# A two-helix minibinder against a 4Fe-4S dicluster protein

The target was a 4Fe-4S dicluster domain-containing protein, possibly one domain of a longer chain. Its site combined an N-terminal helix, proline-rich loops and an arginine-bearing helix near the C-terminus.

Target sequence: MLKFLEEFSRKVMRLSLGISVNSSLCTGCHLCELVCSTYHFNKSSVELSRVIVYKDKASARFTPMLCVSCPGMPCARACPTGAIIENKQTGMPEVLVEKCSSCGECVKACPYMAIRFTPSVYAYPLICDLCGGDPQCVKVCWPGALTKATTLSEKFRGAAEARSIITGMISKYVR

Starting binder, 66 residues: QKKKKIKKLKKKIKKYYKKFMRYIKKMAKALEKNSPESEKEFLKLVEKVEKLAKIIEKLFIKLQKA

The two are predicted to dock like this:
């Protein structure tokens, strides 16, 4: 009974909290990336951000993307060293840097292209951790492109739309 | 009487939890396929999981009061 309630609570927690993306409101200002990098590294750099702003300069199309805590954790399943685990407090994927081989397989496995990995800048993949439950990017996103999710449907529909936009950008520039 | 009500609630919660976990597994498989059809299926499953979570939560509140 108690064990069953704990298991259910963890599964619901993993699916219920997070950040919703509304791509139509994104202005491409990069404030979310700057606050994310400052919060985690005390350094203002988009390349150290766990949120990624995707831009198509030709069409002035922009969208943020960040980890949405996928069921099945494809990033963890793809990791050859077991370096990616579930954080029990947030339900977000967490990279154990001491186990990470910097291979980038988690990046390829992410269905939302939400993992930043620039090894010349930082040796390990960067995955949104919700700032431990107090997401800083939501606080600075004045247009409302990043908000605290109120339902799972809102979160995943926003992520699907953002993914569609990002995929369209990549298709244009891949021969 | 009270014990019988608790037993019925626990059985109902277990039934819905099993269905909830089945949908979670289907959601994970739909993500792996990464097609327009599987994306639509994924979003439908999210709605079903959301409804099931609310049902289970209400049953837990009833169980807590019993």
């Amino acid at each position: 009974m108690l064990k069953f309630l704990e298991e259910f609570s963890r599964k619901v927690m993993r699916l219920s909290l997070g950040i919703s993306v509304n791509s139509s409101l994104c202005t491409g200002c990069h404030l979310c990336e700057l606050v994310c990098s400052t919060y985690h590294f005390n350094k203002s750099s988009v390349e150290l951000s766990r949120v990624i702003v995707y831009k198509d300069k030709a069409s002035a199309r922009f969208t943020p993307m960040l980890c949405v805590s996928c069921p099945g954790m494809p990033c963890a399943r793809a990791c050859p060293t077991g370096a990616i685990i579930e954080n029990k407090q947030t339900g977000m994927p967490e990279v154990l840097v001491e186990k990470c081989s910097s291979c980038g397989e988690c990046v390829k496995a992410c269905p939302y292209m939400a993992i930043r990995f620039t090894p010349s800048v930082y040796a390990y993949p960067l995955i949104c951790d919700l700032c431990g439950g107090d997401p800083q990017c939501v606080k600075v996103c004045w247009p409302g492109a990043l908000t605290k999710a109120t339902t799972l449907s809102e979160k995943f529909r926003g992520a699907a739309e953002a993914r569609s936009i990002i995929t369209g950008m990549i298709s244009k520039y891949v021969r | 009487q009270k014990k019988k009500k608790i037993k019925k609630l626990k059985k109902k919660i277990k039934k819905y939890y099993k269905k909830f976990m089945r949908y979670i597994k289907k959601m994970a498989k739909a993500l792996e396929k990464n097609s327009p059809e599987s994306e639509k299926e994924f979003l439908k499953l999210v709605e079903k999981v959301e409804k099931l979570a609310k049902i289970i939560e209400k049953l837990f509140i009833k169980l807590q009061k019993a």

The binder's first helix ran from the target's F4 and F8 to the loops around P71. Its second returned past the target's R163, R157, F156 and L152 to F8. All structures and binding effects here came from computation, not experiment. Each trial made one or two swaps in the best design so far, the parent sequence.

## The target's C-terminal helix and nearby loops

The first trial, mutant E39R/L43E, had diminished predicted binding. The binder's E39 had formed a salt bridge with the target's R163, and arginine put like charges together. L43 had rested against the target's F156 and R157, whereas glutamate only grazed A160. Either change could have been costly.

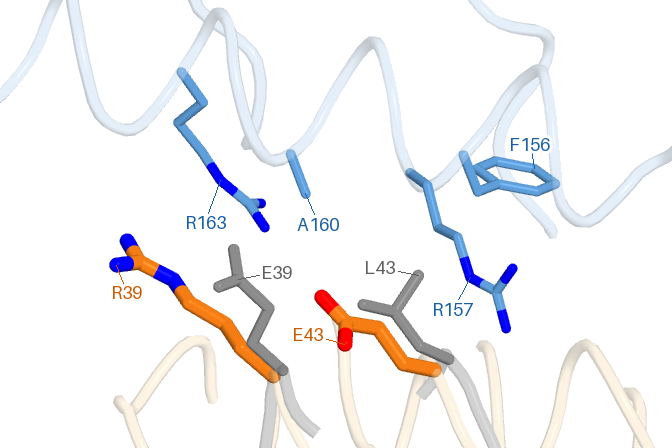
L43E and E39R near the target's F156, R157, A160 and R163, with old side chains gray, new ones orange and target residues blue. Throughout, dashed lines are the polar contacts of just the one model drawn; a bond that most other predictions lack is treated as absent in the text.

With E39S and F42M, the modelled interaction suffered. Serine gave up the salt bridge and hardly reached R163. The binder's F42 had spanned the target's P71 and F156, but methionine kept only F156. The two effects could not be separated.

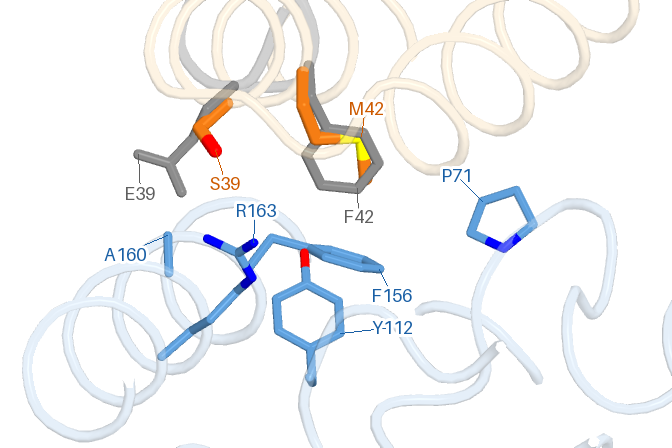
F42M and E39S with the target's P71, F156 and R163.

Once L31I and E39K were introduced, binding was expected to decrease. Isoleucine, in the first helix, kept the target's P111 but traded C70 and Y112 for P74. Lysine placed a positive charge beside R163. Loss of that salt bridge was common to these three trials, suggesting that it mattered.

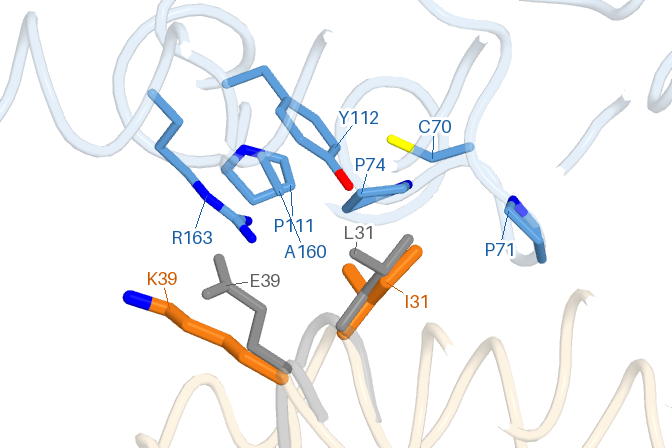
L31I and E39K with the target's C70, P74, P111, Y112 and R163.

Relative to the parent sequence, L43Y made the predicted interaction weaker. Tyrosine kept leucine's contacts with F156 and R157 and added a hydrogen bond to the F156 backbone, while the binder's E39 lost touch with A160. The new bond evidently brought no net benefit, perhaps because the hydroxyl was awkward to accommodate.

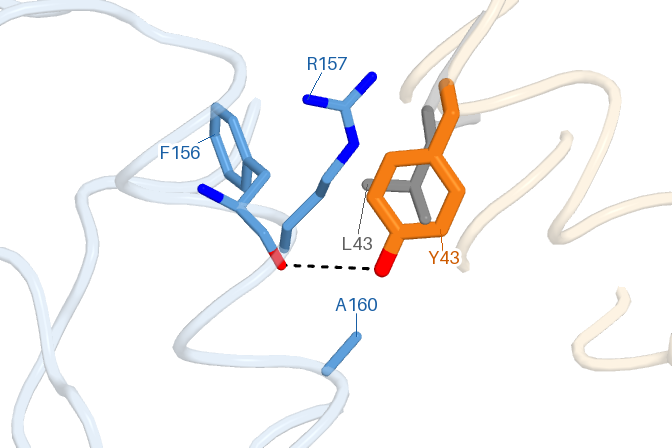
L43Y with the target's F156, R157 and A160.

## The F8 patch and the F156 face

The binder with I24M and I56A was predicted to outbind the parent sequence, and both swaps were carried forward. I24 had only brushed the target's L15 and P71, whereas the longer methionine settled against P71. Alanine at 56 still touched the target's F8, and the binder's K10 and I13 gained contact with L5, I13 also with F8. The smaller residue may have let the helices seat better, though neither swap was tested alone.

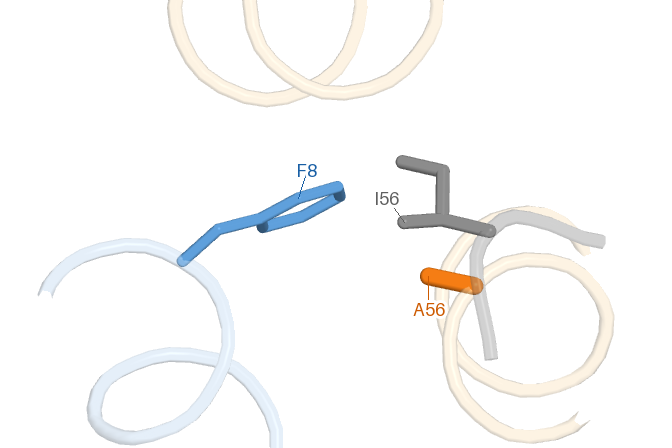
I56A with the target's F8.

Mutant Y17F/V46M showed diminished binding in the model. Phenylalanine retained tyrosine's contacts with the target's F4, E7 and F8, and methionine retained valine's with L152 and F156. The contacts did not explain the drop.

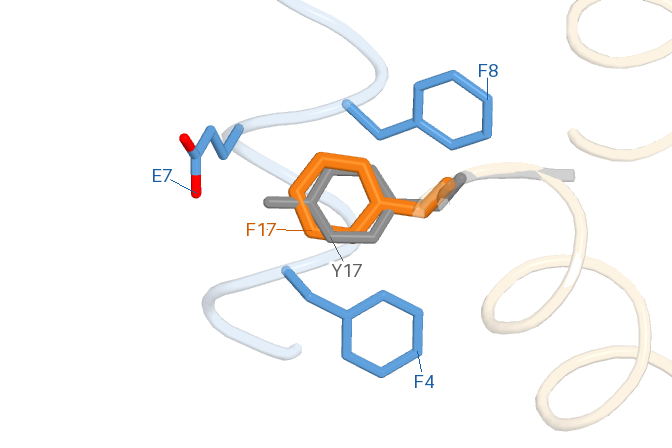
Y17F with the target's F4, E7 and F8.

For the F42A/E47D variant, the predicted interaction was essentially unaffected, and the parent sequence stayed. Alanine lost both P71 and F156, although the binder's M27 now reached F156. Aspartate kept the salt bridge to the target's R157 and hydrogen-bonded to S153, while the binder's E50 lost its bond to that serine. Gains may have offset losses.

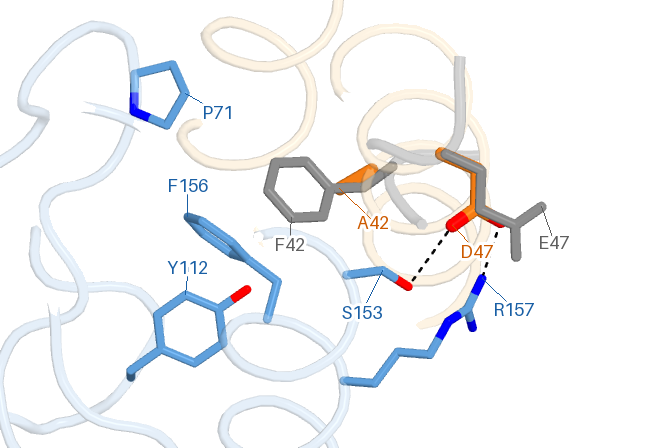
E47D and F42A with the target's P71, S153, F156 and R157.

## The T151–S153 segment and the N-terminal helix

With E50L in place, binding was expected to fall sharply. The binder's E50 had touched the target's T151 and hydrogen-bonded to the L152 backbone and to S153. Leucine lay against L152 and S153, but its side chain could form no such bonds. Backbone amides at the start of a helix commonly need an acceptor, so this spot probably called for oxygen atoms more than nonpolar surface.

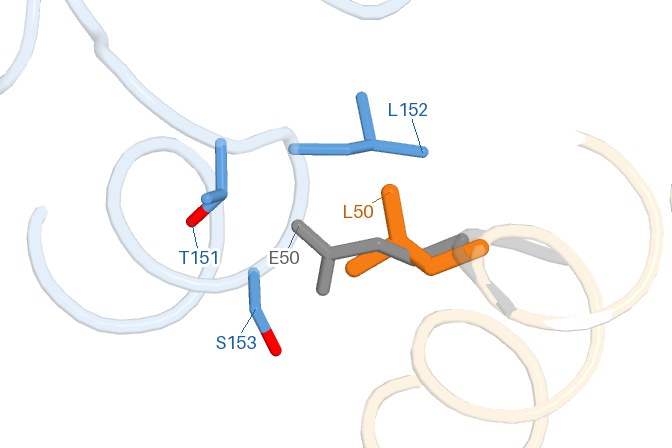
E50L with the target's T151, L152 and S153.

Together, Y16Q and V46A made the modelled interaction neither stronger nor weaker, and were not kept. Glutamine touched the target's F8, as tyrosine had. Alanine exchanged L152 and F156 for S153, while the binder's V49 gained L15 and L152, possibly compensating for the lost bulk.

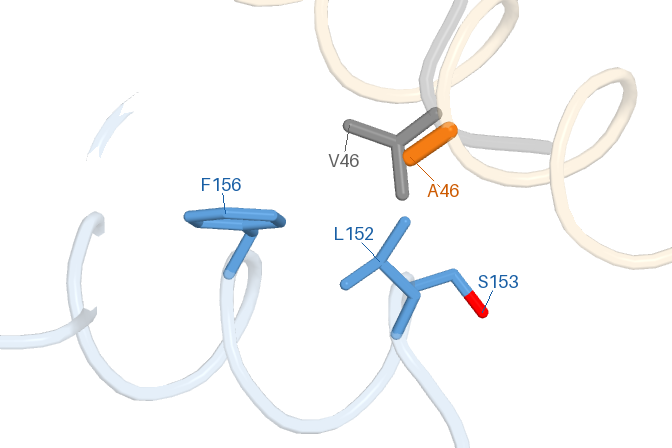
V46A with the target's L152, S153 and F156.

The binder with Y17F and M21D was predicted to underperform the parent sequence. Phenylalanine kept F4 and F8 but lost E7. M21 had grazed the target's K11, and aspartate found no lasting partner despite its complementary charge. The binder's K10 and Y16 also lost L5 and F8, respectively, suggesting a looser fit at this end.

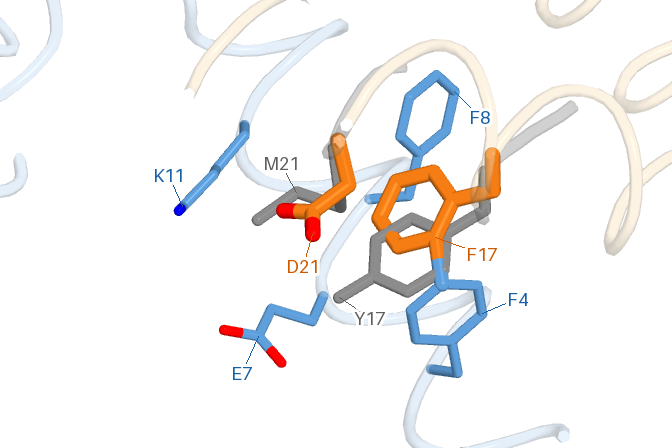
Y17F and M21D with the target's F4, E7, F8 and K11.

Mutant E50D enhanced predicted binding and became the parent sequence. Aspartate preserved glutamate's interactions, adding contact with L152 and a hydrogen bond to the S153 backbone. The binder's V46, V49 and E57 gained S153, L152 and V12, respectively, although E39 lost A160. The shorter side chain probably placed its carboxylate better against the start of the target helix, consistent with the result for leucine.

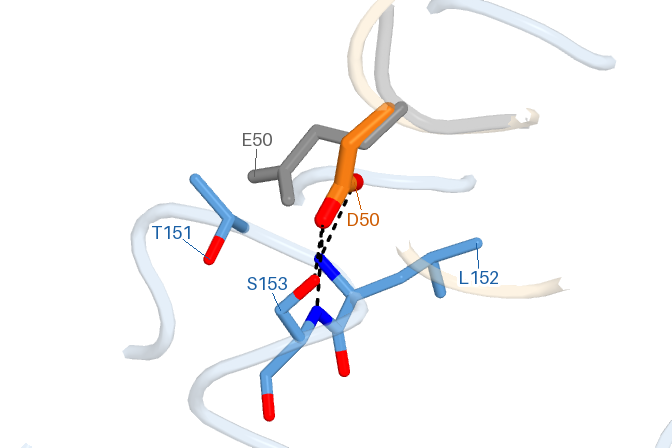
E50D with the target's T151, L152 and S153.

## The loops and the flanking helices

With L31I alone, the computed interaction was about the same, and leucine stayed. Isoleucine held the target's C70 and Y112 and exchanged P111 for P74. These loops seemed to accept either aliphatic shape, which pointed to E39K as the likelier cause of the earlier loss, albeit in a different parent sequence.

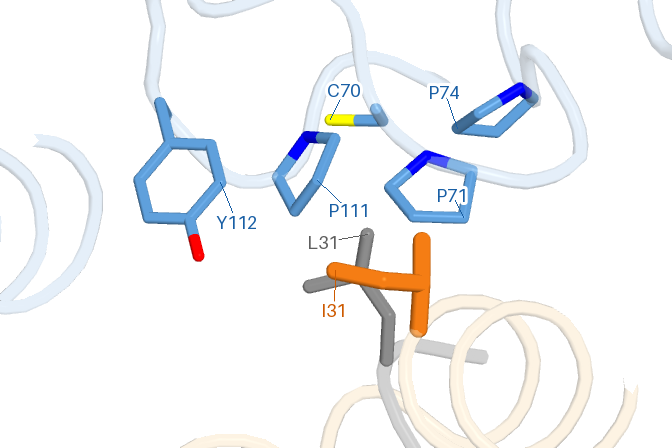
L31I with the target's C70, P74, P111 and Y112.

Once Y17L was introduced, binding was expected to decrease. In this parent sequence, Y17 lay against the target's F4, E7 and F8 and hydrogen-bonded to E7. Leucine kept only F8, and the binder's K10, Y16 and F20 lost contacts too. Since both phenylalanine variants had also fared worse, though with accompanying swaps, the ring and the hydroxyl may each have contributed.

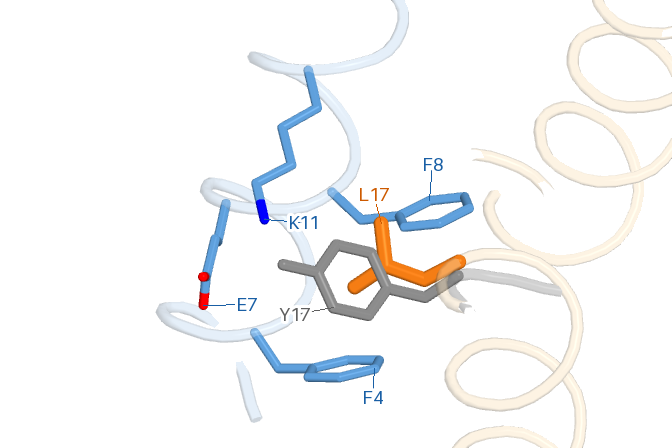
Y17L with the target's F4, E7 and F8.

Relative to the parent sequence, V46A with E57K made the predicted interaction stronger, and both were carried forward. Alanine kept L152 and S153 while releasing F156, and the binder's M27 gained L152. Lysine at 57 extended glutamate's contact with the target's V12 to include M13, presumably through its long aliphatic stem. V46A had been part of a neutral pair earlier, hinting at a role for lysine, but no trial isolated it.

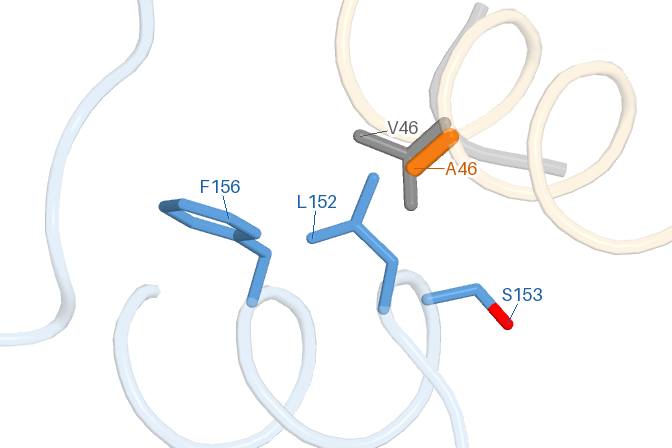
V46A with the target's L152, S153 and F156.

## The surface between P71 and A160

The binder with M24Q and L43F roughly matched the parent sequence in predicted binding and was not kept. Glutamine only skimmed P71, where methionine had sat firmly. Phenylalanine added A160 to leucine's F156 and R157 contacts, while the binder's A46 lost L152. Unlike tyrosine earlier, this ring brought no evident penalty, though the pairing could have masked one.

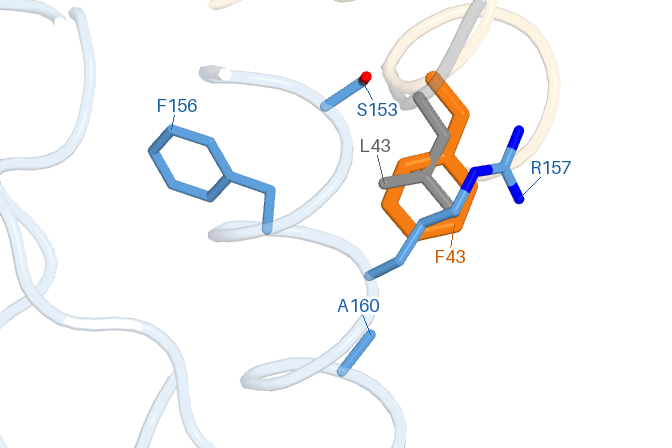
L43F with the target's F156, R157 and A160.

Mutant A46R/F60Y had greatly diminished predicted binding. The model could not place this binder reliably, so no new contacts could be read. A46 had sat against the target's L152 and S153, and F60 against F8, S9 and V12. A bulky cation near R157 or a hydroxyl on the largely nonpolar patch could each have been disruptive.

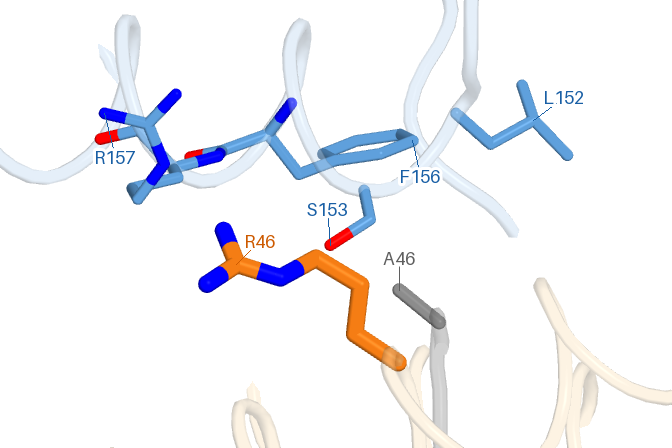
A46R with the target's L152, S153, F156 and R157.

With F42L, the modelled interaction was little affected, and phenylalanine stayed. Leucine kept F156 and lost P71, while the binder's L31 reached both and M27 reached F156. As with alanine here, neighbours seemed to cover for the ring, making E39S the more plausible source of the loss seen alongside F42M.

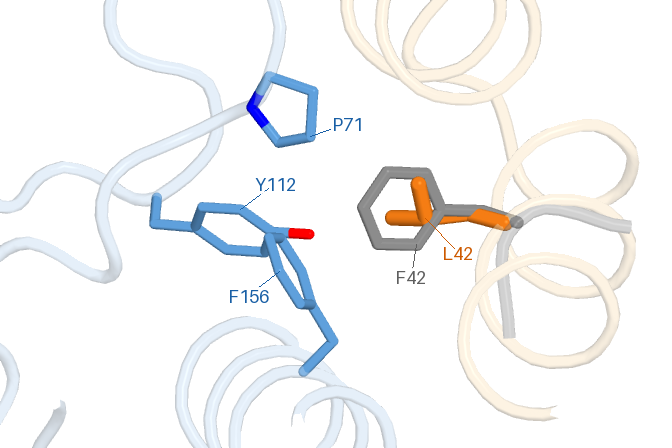
F42L with the target's P71, Y112 and F156.

## What the target wants

The best design carried I24M, V46A, E50D, I56A and E57K. It was predicted to bind far better than the starting binder, with a confidently modelled interface.

Final binder: QKKKKIKKLKKKIKKYYKKFMRYMKKMAKALEKNSPESEKEFLKLAEKVDKLAKIAKKLFIKLQKA

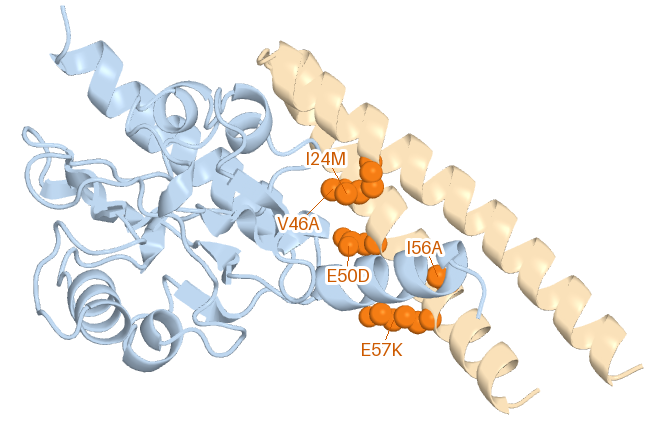
The whole final complex, with the target pale blue, the binder pale orange and side chains that differ from the start as orange spheres.

The predictions favored acidic binder residues along the target's C-terminal helix. The clearest case was position 50, where aspartate hydrogen-bonded to L152 and S153 and improved on glutamate. Glutamate at 39 paired with R163, and an acid at 47 with R157. E32, never varied, formed another salt bridge with the target's R77.

Elsewhere they favored mostly nonpolar contact. The binder's Y17, F20 and F60 surrounded the target's F8, with tyrosine preferred at 17. M24 and M27 covered P71, leucine or isoleucine at 31 suited the loops, and L43 lay against F156, while position 42 was forgiving. Alanines at 46 and 56 and lysine at 57 belonged to the best design, although each arrived with a partner.

The predictions argued most directly against leucine at 50 or 17 and tyrosine at 43. On the less certain evidence of paired swaps, they also disfavored removing or reversing the charge at 39, long side chains at 46, and tyrosine at 60.